The starting design is a nanobody that lies across a bacterial response regulator receiver protein and touches it with all three CDR loops.

Target: MEKKSILIIDDDPLTCTVIKNHLRNSMYTSTCLRKGTTASELLFRTPDDFSLIFLDRVLPDIDSSALLKSLKTHPTLRAIPVIMITANAEKSEKINAFQNGIYDLLMKPLDKKLLLLVIKRALEDSRNLVLC

Starting nanobody: QVQLAETGGGLVQPGGARTLSCAASESISDIYLMGWYRQAPGKPRELVAEILTNWRKRYGDSLKGRFTISRDNAANTVNLQMNNLAPEDTALYYCNARDVSEEKLEEYWGQGTQVTVSS

The two are predicted to dock like this:
């Protein structure tokens, strides 16, 4: 039984633990990476592995906006919904993130019900977008 | 470090079947991807089958549905069922694992098990 696979790009191990706990007993699996460069390597090597990406706004090694732009210019990866995760963001930063192509933005701490709802919506909407 | 051990190789008649098993030194439920590659003499190594932790399976293009990969979490093995074997399937079959940790990506190979199809 195949599950949808989610990539989590966040250098904070607590974020990974929280999301994995929220996804326990769900129809999703998840993989956590702490660095944007490692995530880029995995995504570009096997671009069809993941159905959804959680991306922390701040990464230790690369600019998350630059990573997002590289994904959205790739013919396969651009179809993967990206949900940005942040502890804090000003209105202008939220607007800029949406203009750069994120599907949604979630504030830490991550609520289980909201997380599962946003995942479900993102996967449903990305299926409809691919059909267009 | 992940260590991989293949079993199940040997001589088989054309049209026959065989199951290869790959045991891993770590729990296979924690390994991002495991699979099988093969290499015949004078040819490049090619993908046979792979299975991800989300149970997604991928197969090499030329296998015509004759091969099936499965994961046995209880036995901690990844198995390759090969049916309707032909001489062109003669090769050294390698188990492969790709481990994805939060810090890095790593790839591991077994030593291989020979499958020989002859008449």
């Amino acid at each position: 039984m195949e599950k949808k696979s989610i990539l989590i790009i966040d250098d904070d191990p607590l974020t990974c633990t929280v999301i994995k706990n929220h996804l326990r007993n769900s129809m999703y699996t998840s993989t956590c990476l702490r660095k944007g460069t490692t995530a880029s390597e995995l995504l570009f090597r096997t671009p069809d592995d993941f159905s959804l990406i959680f991306l922390d706004r701040v990464l230790p090694d690369i600019d998350s906006s630059a990573l997002l732009k590289s994904l959205k210019t790739h013919p396969t990866l651009r179809a993967i919904p990206v949900i940005m995760i942040t502890a804090n963001a000003e209105k202008s930063e939220k607007i800029n993130a949406f203009q750069n192509g994120i599907y949604d933005l979630l504030m830490k701490p991550l609520d289980k019900k909201l997380l599962l709802l946003v995942i479900k919506r993102a996967l449903e909407d990305s299926r409809n977008l691919v059909l267009c | 470090q992940v260590q991989l051990a293949e079993t199940g190789g040997g001589l088989v008649q054309p049209g026959g079947a065989r199951t290869l098993s790959c045991a891993a030194s770590e729990s296979i439920s924690d390994i991002y991807l495991m699979g099988w590659y093969r290499q015949a003499p004078g040819k490049p190594r090619e993908l046979v089958a792979e299975i991800l932790t989300n149970w997604r399976k991928r197969y090499g293009d030329s296998l015509k549905g004759r091969f099936t990969i499965s994961r046995d979490n209880a036995a901690n093995t990844v198995n390759l069922q090969m049916n309707n074997l032909a001489p062109e399937d003669t090769a050294l079959y390698y188990c492969n694992a790709r481990d994805v940790s939060e810090e890095k990506l790593e790839e591991y190979w077994g030593q291989g098990t020979q499958v020989t199809v002859s008449s």

Numbering is sequential along each chain, not an antibody scheme. CDR1 meets the target's Leu42, Asp49 and Phe50. CDR2 runs along the target's N-terminus and reaches Asp48 and Asp49, while CDR3 covers the stretch from Thr31 to Arg34 and the helix carrying Thr38, Glu41, Leu42 and Arg45. All structures and changes in binding here are computed, not measured.

The first candidate is Leu105Lys, in CDR3, where the leucine packs against the target's Thr38, Glu41 and Leu42. It is predicted to destabilize the complex severely, and no reliable pose emerges. Despite the nearby glutamate, this patch probably needs a nonpolar partner.

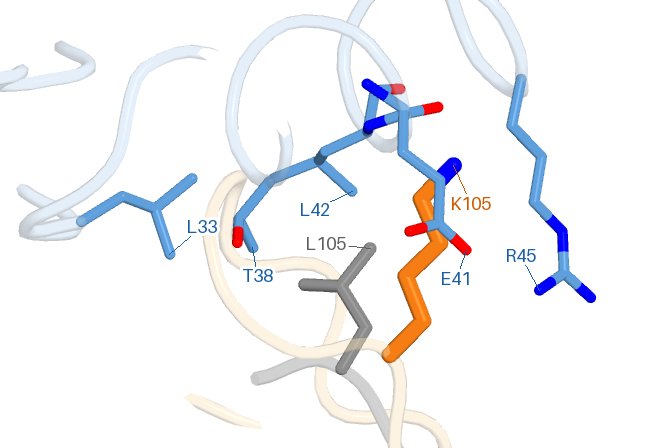
Leu105Lys overlaid on the starting pose near Thr38, Glu41 and Leu42, with the old side chain gray, the new one orange and target residues blue. Here and below, any dashes link polar atoms that lie close in one sampled model; the discussion ignores those that don't recur across predictions.

Leu105Ile puts a different side chain against the same helix. This candidate is far superior by the score and becomes the incumbent. Isoleucine keeps the same partners, while the nanobody's Leu52 gains packing on the target's Asp49 and its Arg98 stops packing on Arg45. The stiffer, beta-branched shape may seat the loop better.

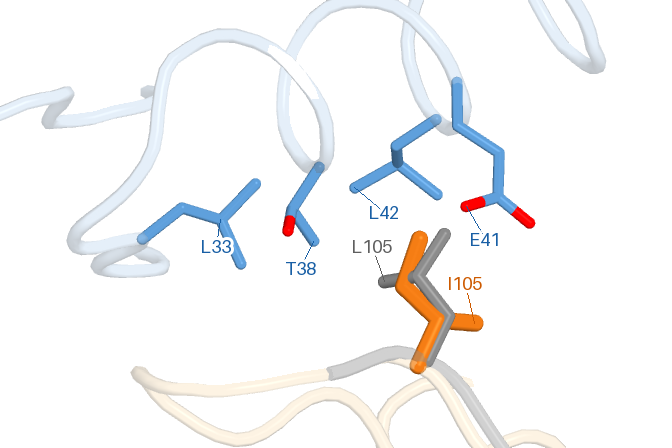
Leu105Ile with the target's Thr38, Glu41 and Leu42.

In CDR2, Asn54Gly removes a side chain that hydrogen-bonds to the backbone of the target's Lys3 and packs on Lys3, Ser5 and Thr29; the main chains of Asn54 and Lys3 also pair. Predicted binding weakens sharply, leaving the pose uncertain. Glycine could still pair through its backbone, so the lost side chain or added flexibility is the likely cause.

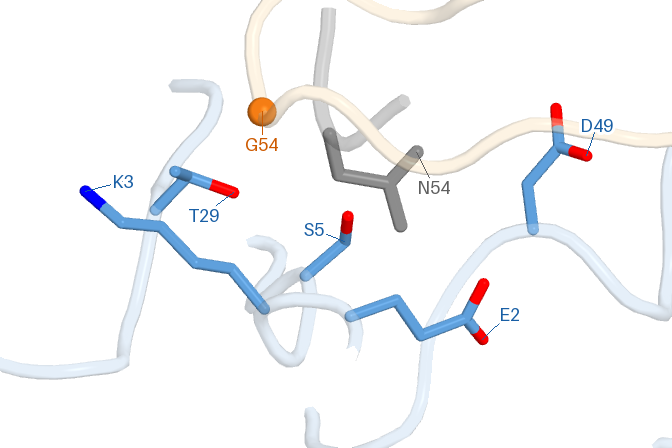
Asn54Gly near the target's Lys3, Ser5 and Thr29.

Tyr32Trp/Asn54Lys/Arg98Ser changes that asparagine along with Tyr32, which packs on the target's Leu42 and Phe50 and hydrogen-bonds to Asp49, and Arg98, which sits near the target's Arg45. The combination is far inferior by the score. With no dependable pose and three simultaneous mutations, none can be singled out.

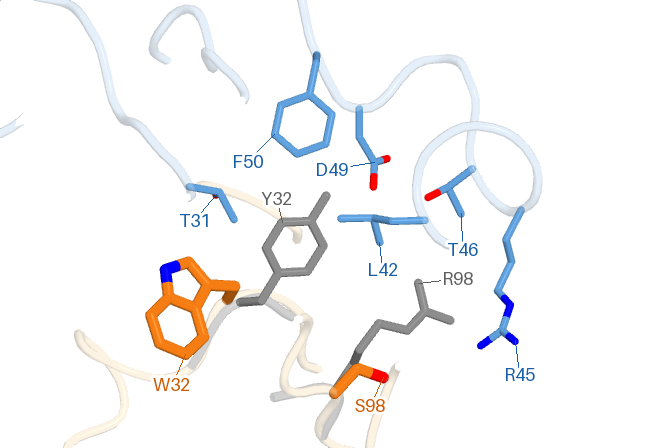
Tyr32Trp and Arg98Ser overlaid on the incumbent's pose near Leu42, Arg45, Asp49 and Phe50.

Arg98Tyr, on its own, removes the CDR3 positive charge beside the target's Arg45. The complex is predicted to be much less stable, and the nanobody cannot be placed with confidence. Any relief of repulsion seems outweighed by something else the arginine provides.

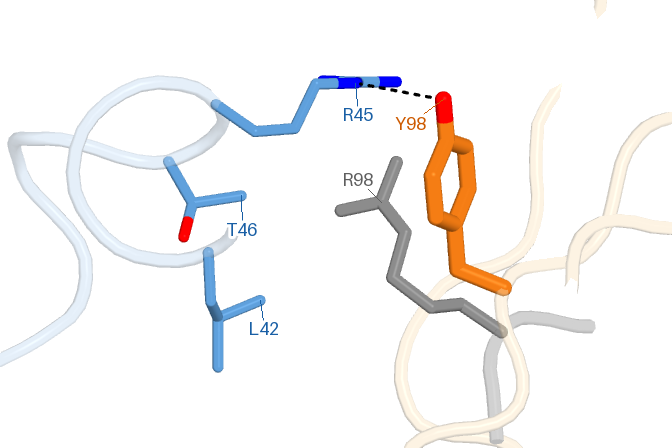
Arg98Tyr near the target's Leu42, Arg45 and Thr46.

Tyr32Leu replaces the CDR1 ring that touches the target's Leu42, Asp49 and Phe50. It is predicted to weaken binding greatly, without a trustworthy pose. Leucine is hydrophobic but lacks both the flat aromatic face and the hydroxyl, and either could matter.

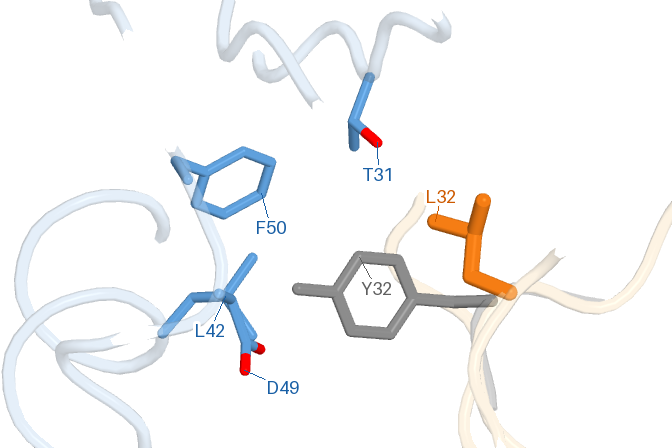
Tyr32Leu overlaid on the incumbent's pose near Leu42, Asp49 and Phe50.

Val100Gln alters a CDR3 residue that rests on the target's Leu42. By the score it is far inferior, and its placement is unresolved. A longer, polar side chain probably fits poorly on this hydrophobic spot.

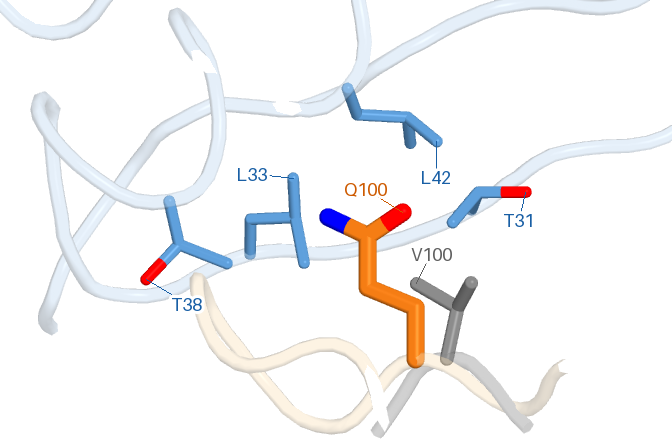
Val100Gln overlaid on the incumbent's pose near Leu33 and Leu42.

Arg58 in CDR2 forms salt bridges with the target's Asp48 and Asp49, and the next candidate is Arg58Leu. A large destabilization is predicted, with no convincing pose. Leucine cannot pair with carboxylates, so the acidic loop presumably loses an important counter-charge.

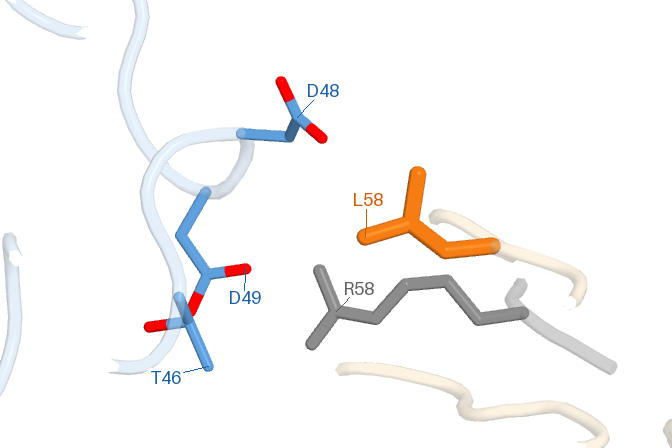
Arg58Leu near the target's Thr46, Asp48 and Asp49.

Leu52Ile changes the CDR2 residue that packs on the target's Asp49. This mutation is predicted to weaken binding drastically, and the pose becomes unreliable. The lone contact hardly explains so large an effect, though beta-branching may disturb the loop. The same swap can evidently go opposite ways at different positions.

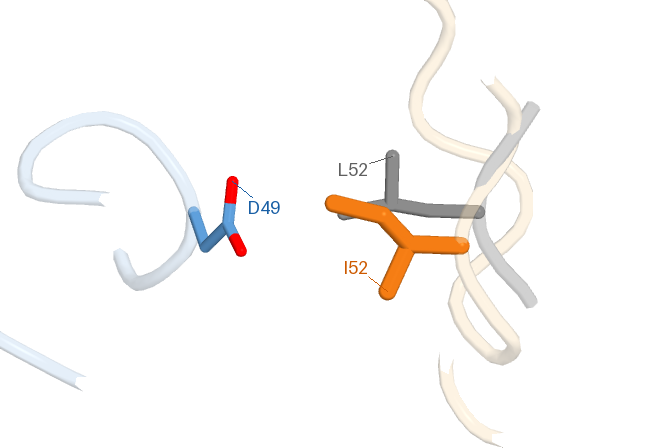
Leu52Ile beside the target's Asp49.

Ser101Thr adds a methyl group to a CDR3 residue that only grazes the target's Cys32 and Leu33. Predicted binding is essentially unchanged, so the incumbent stays. Threonine is just as peripheral, which suggests that this side chain contributes little.

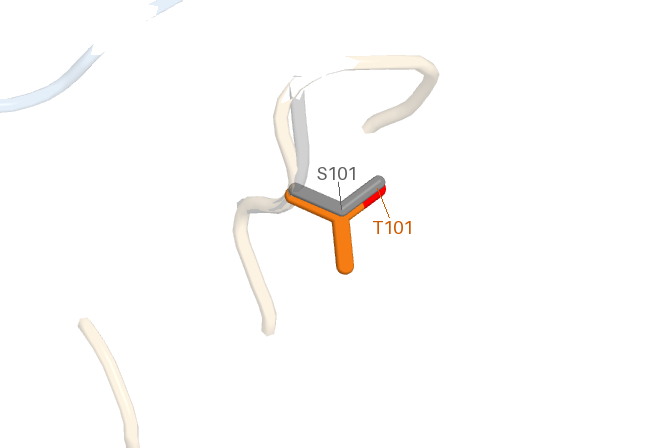
Ser101Thr, with no target residue close enough to be drawn.

Arg56Lys concerns a CDR2 arginine that packs on the target's Glu2, forms salt bridges with Glu2 and Asp48, and hydrogen-bonds to the Asp48 backbone. The candidate is predicted to stabilize the complex and takes over as incumbent. Lysine packs on both acids but keeps only the Asp48 salt bridge, while the nanobody's Arg58 now packs on Thr46 and its Arg98 on Arg45. The slimmer cation may let its neighbors settle closer.

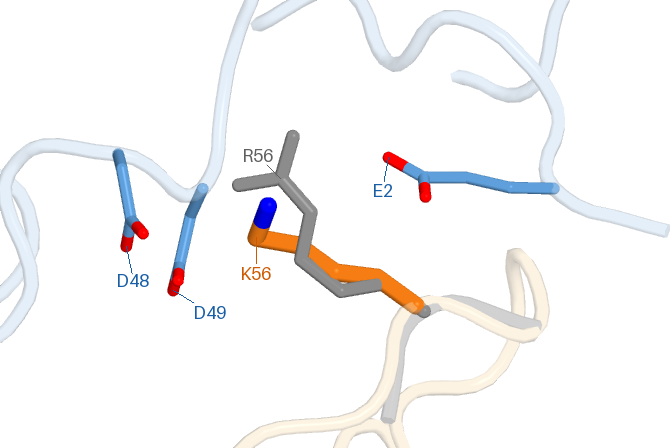
Arg56Lys with the target's Glu2, Asp48 and Asp49.

Glu103Trp replaces a CDR3 acid that forms a salt bridge with the target's Arg34. It is inferior by the score. Tryptophan packs on Arg34 and its backbone hydrogen-bonds to Thr38, and the nanobody's Glu107 gains packing on Arg45, but these apparently do not repay the lost charge pair.

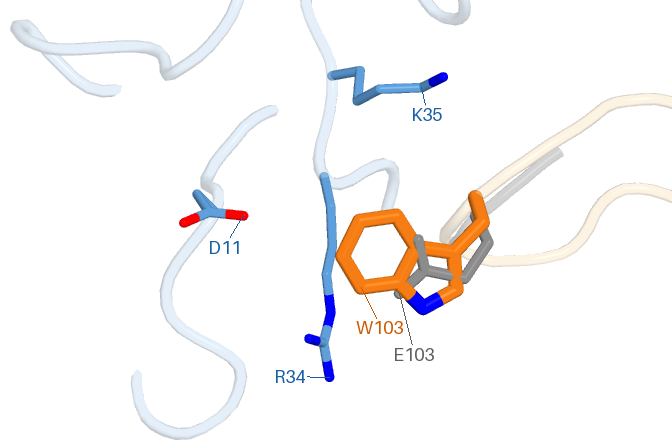
Glu103Trp near the target's Asp11, Arg34 and Lys35.

Asp99Leu/Glu106Asp/Glu107Asp changes three CDR3 acids. The first two have no steady target contact, and Glu107 forms a salt bridge with the target's Arg45. Together the mutations are predicted to strengthen binding, and all are carried forward. Asp107 keeps the bridge, Leu99 and Asp106 still make no steady contact, and Arg98 loses its packing on Arg45. These contacts do not explain the gain, and no single mutation can take the credit.

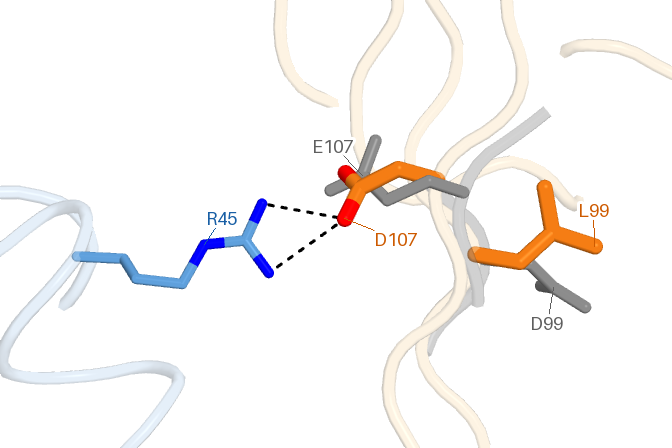
Glu107Asp and Asp99Leu, with the target's Arg45.

Arg98His revisits the nanobody's arginine, which in this incumbent hydrogen-bonds to the target's Thr46 while still lying near Arg45. The prediction is a strongly destabilized complex. Histidine only brushes Arg45 and loses the Thr46 bond. In CDR2, Lys56 trades packing on Asp48 for a hydrogen bond to its backbone, and Arg58 no longer packs on Thr46, suggesting that the effect spreads between loops.

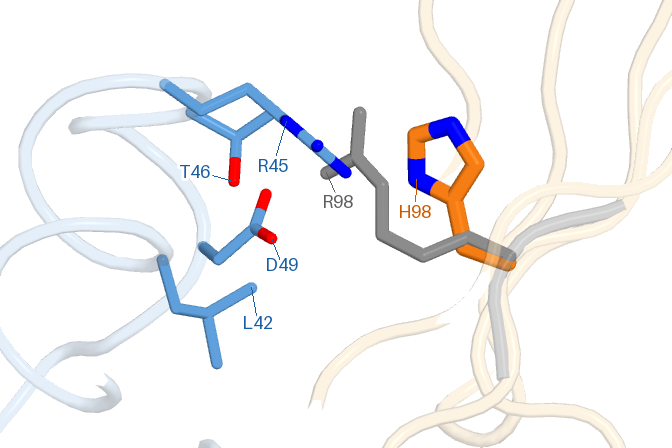
Arg98His near the target's Arg45, Thr46 and Asp49.

Arg98Val tries a small hydrophobic side chain beside the same Arg45 and Thr46. It proves far inferior by the score. Valine makes only glancing contact with Arg45, the same CDR2 shifts appear, and Asn54 also loses its packing on the target's Lys3. Taken with tyrosine and histidine, this suggests that arginine's reach and hydrogen bonding matter more than the neighboring like charge.

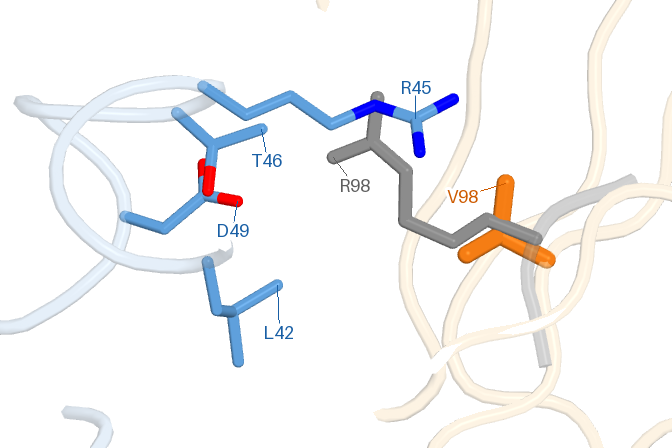
Arg98Val near the target's Arg45, Thr46 and Asp49.

Asp107Asn neutralizes the CDR3 partner of the target's Arg45 while keeping its shape. Binding is predicted to weaken. Asparagine forms no salt bridge and scarcely reaches Arg45, pointing to the negative charge as the useful feature.

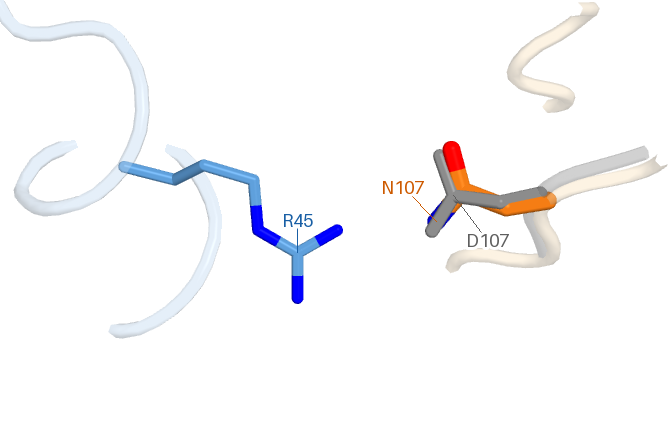
Asp107Asn beside the target's Arg45.

Glu102Ser shortens a CDR3 residue that packs on the target's Cys32 and Arg34 and holds Arg34 through both a salt bridge and a main-chain hydrogen bond. The candidate is about level by the score and is not adopted. Serine loses the bridge and the Cys32 contact but keeps the backbone pairing and the packing on Arg34. The charge here seems dispensable, perhaps because Glu103 also serves that arginine.

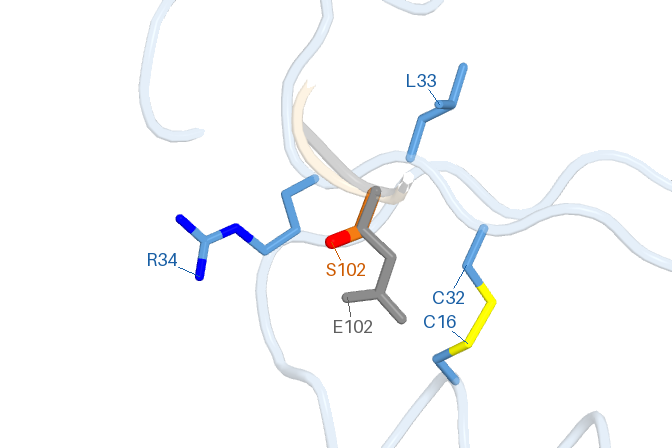
Glu102Ser with the target's Cys32, Leu33 and Arg34.

The best design overall is Arg56Lys/Asp99Leu/Leu105Ile/Glu106Asp/Glu107Asp. It is far superior to the start by the score, and its interface is predicted with confidence.

Final nanobody: QVQLAETGGGLVQPGGARTLSCAASESISDIYLMGWYRQAPGKPRELVAEILTNWKKRYGDSLKGRFTISRDNAANTVNLQMNNLAPEDTALYYCNARLVSEEKIDDYWGQGTQVTVSS

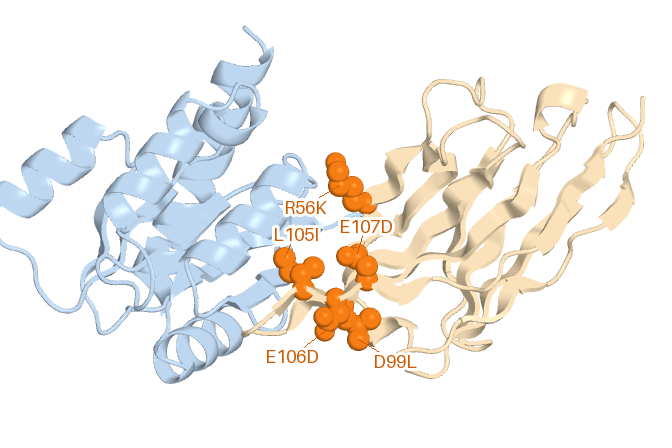
The final complex, with the target pale blue, the nanobody pale orange and the side chains that differ from the start as orange spheres.

For this target, the predictions favor nonpolar cover over Leu42 and its helix, supplied by the nanobody's Tyr32, Val100 and Ile105, with complementary charges around it. The target's acidic patch of Glu2, Asp48 and Asp49 suits Lys56 and Arg58, with Leu52 packed on Asp49. Its Arg34 and Arg45 call for acids at nanobody positions 103 and 107. Asn54 is favored against the target's Lys3 backbone, and Arg98 beside Thr46, despite the adjacent positive charge.

Nanobody positions 101 and 102 appear tolerant of the small polar residues tried. The predictions argue against polar or charged side chains over Leu42 at positions 100 and 105, against leucine at 32 or isoleucine at 52, against removing the charge at 58, 103 or 107, and against replacing Asn54 or Arg98.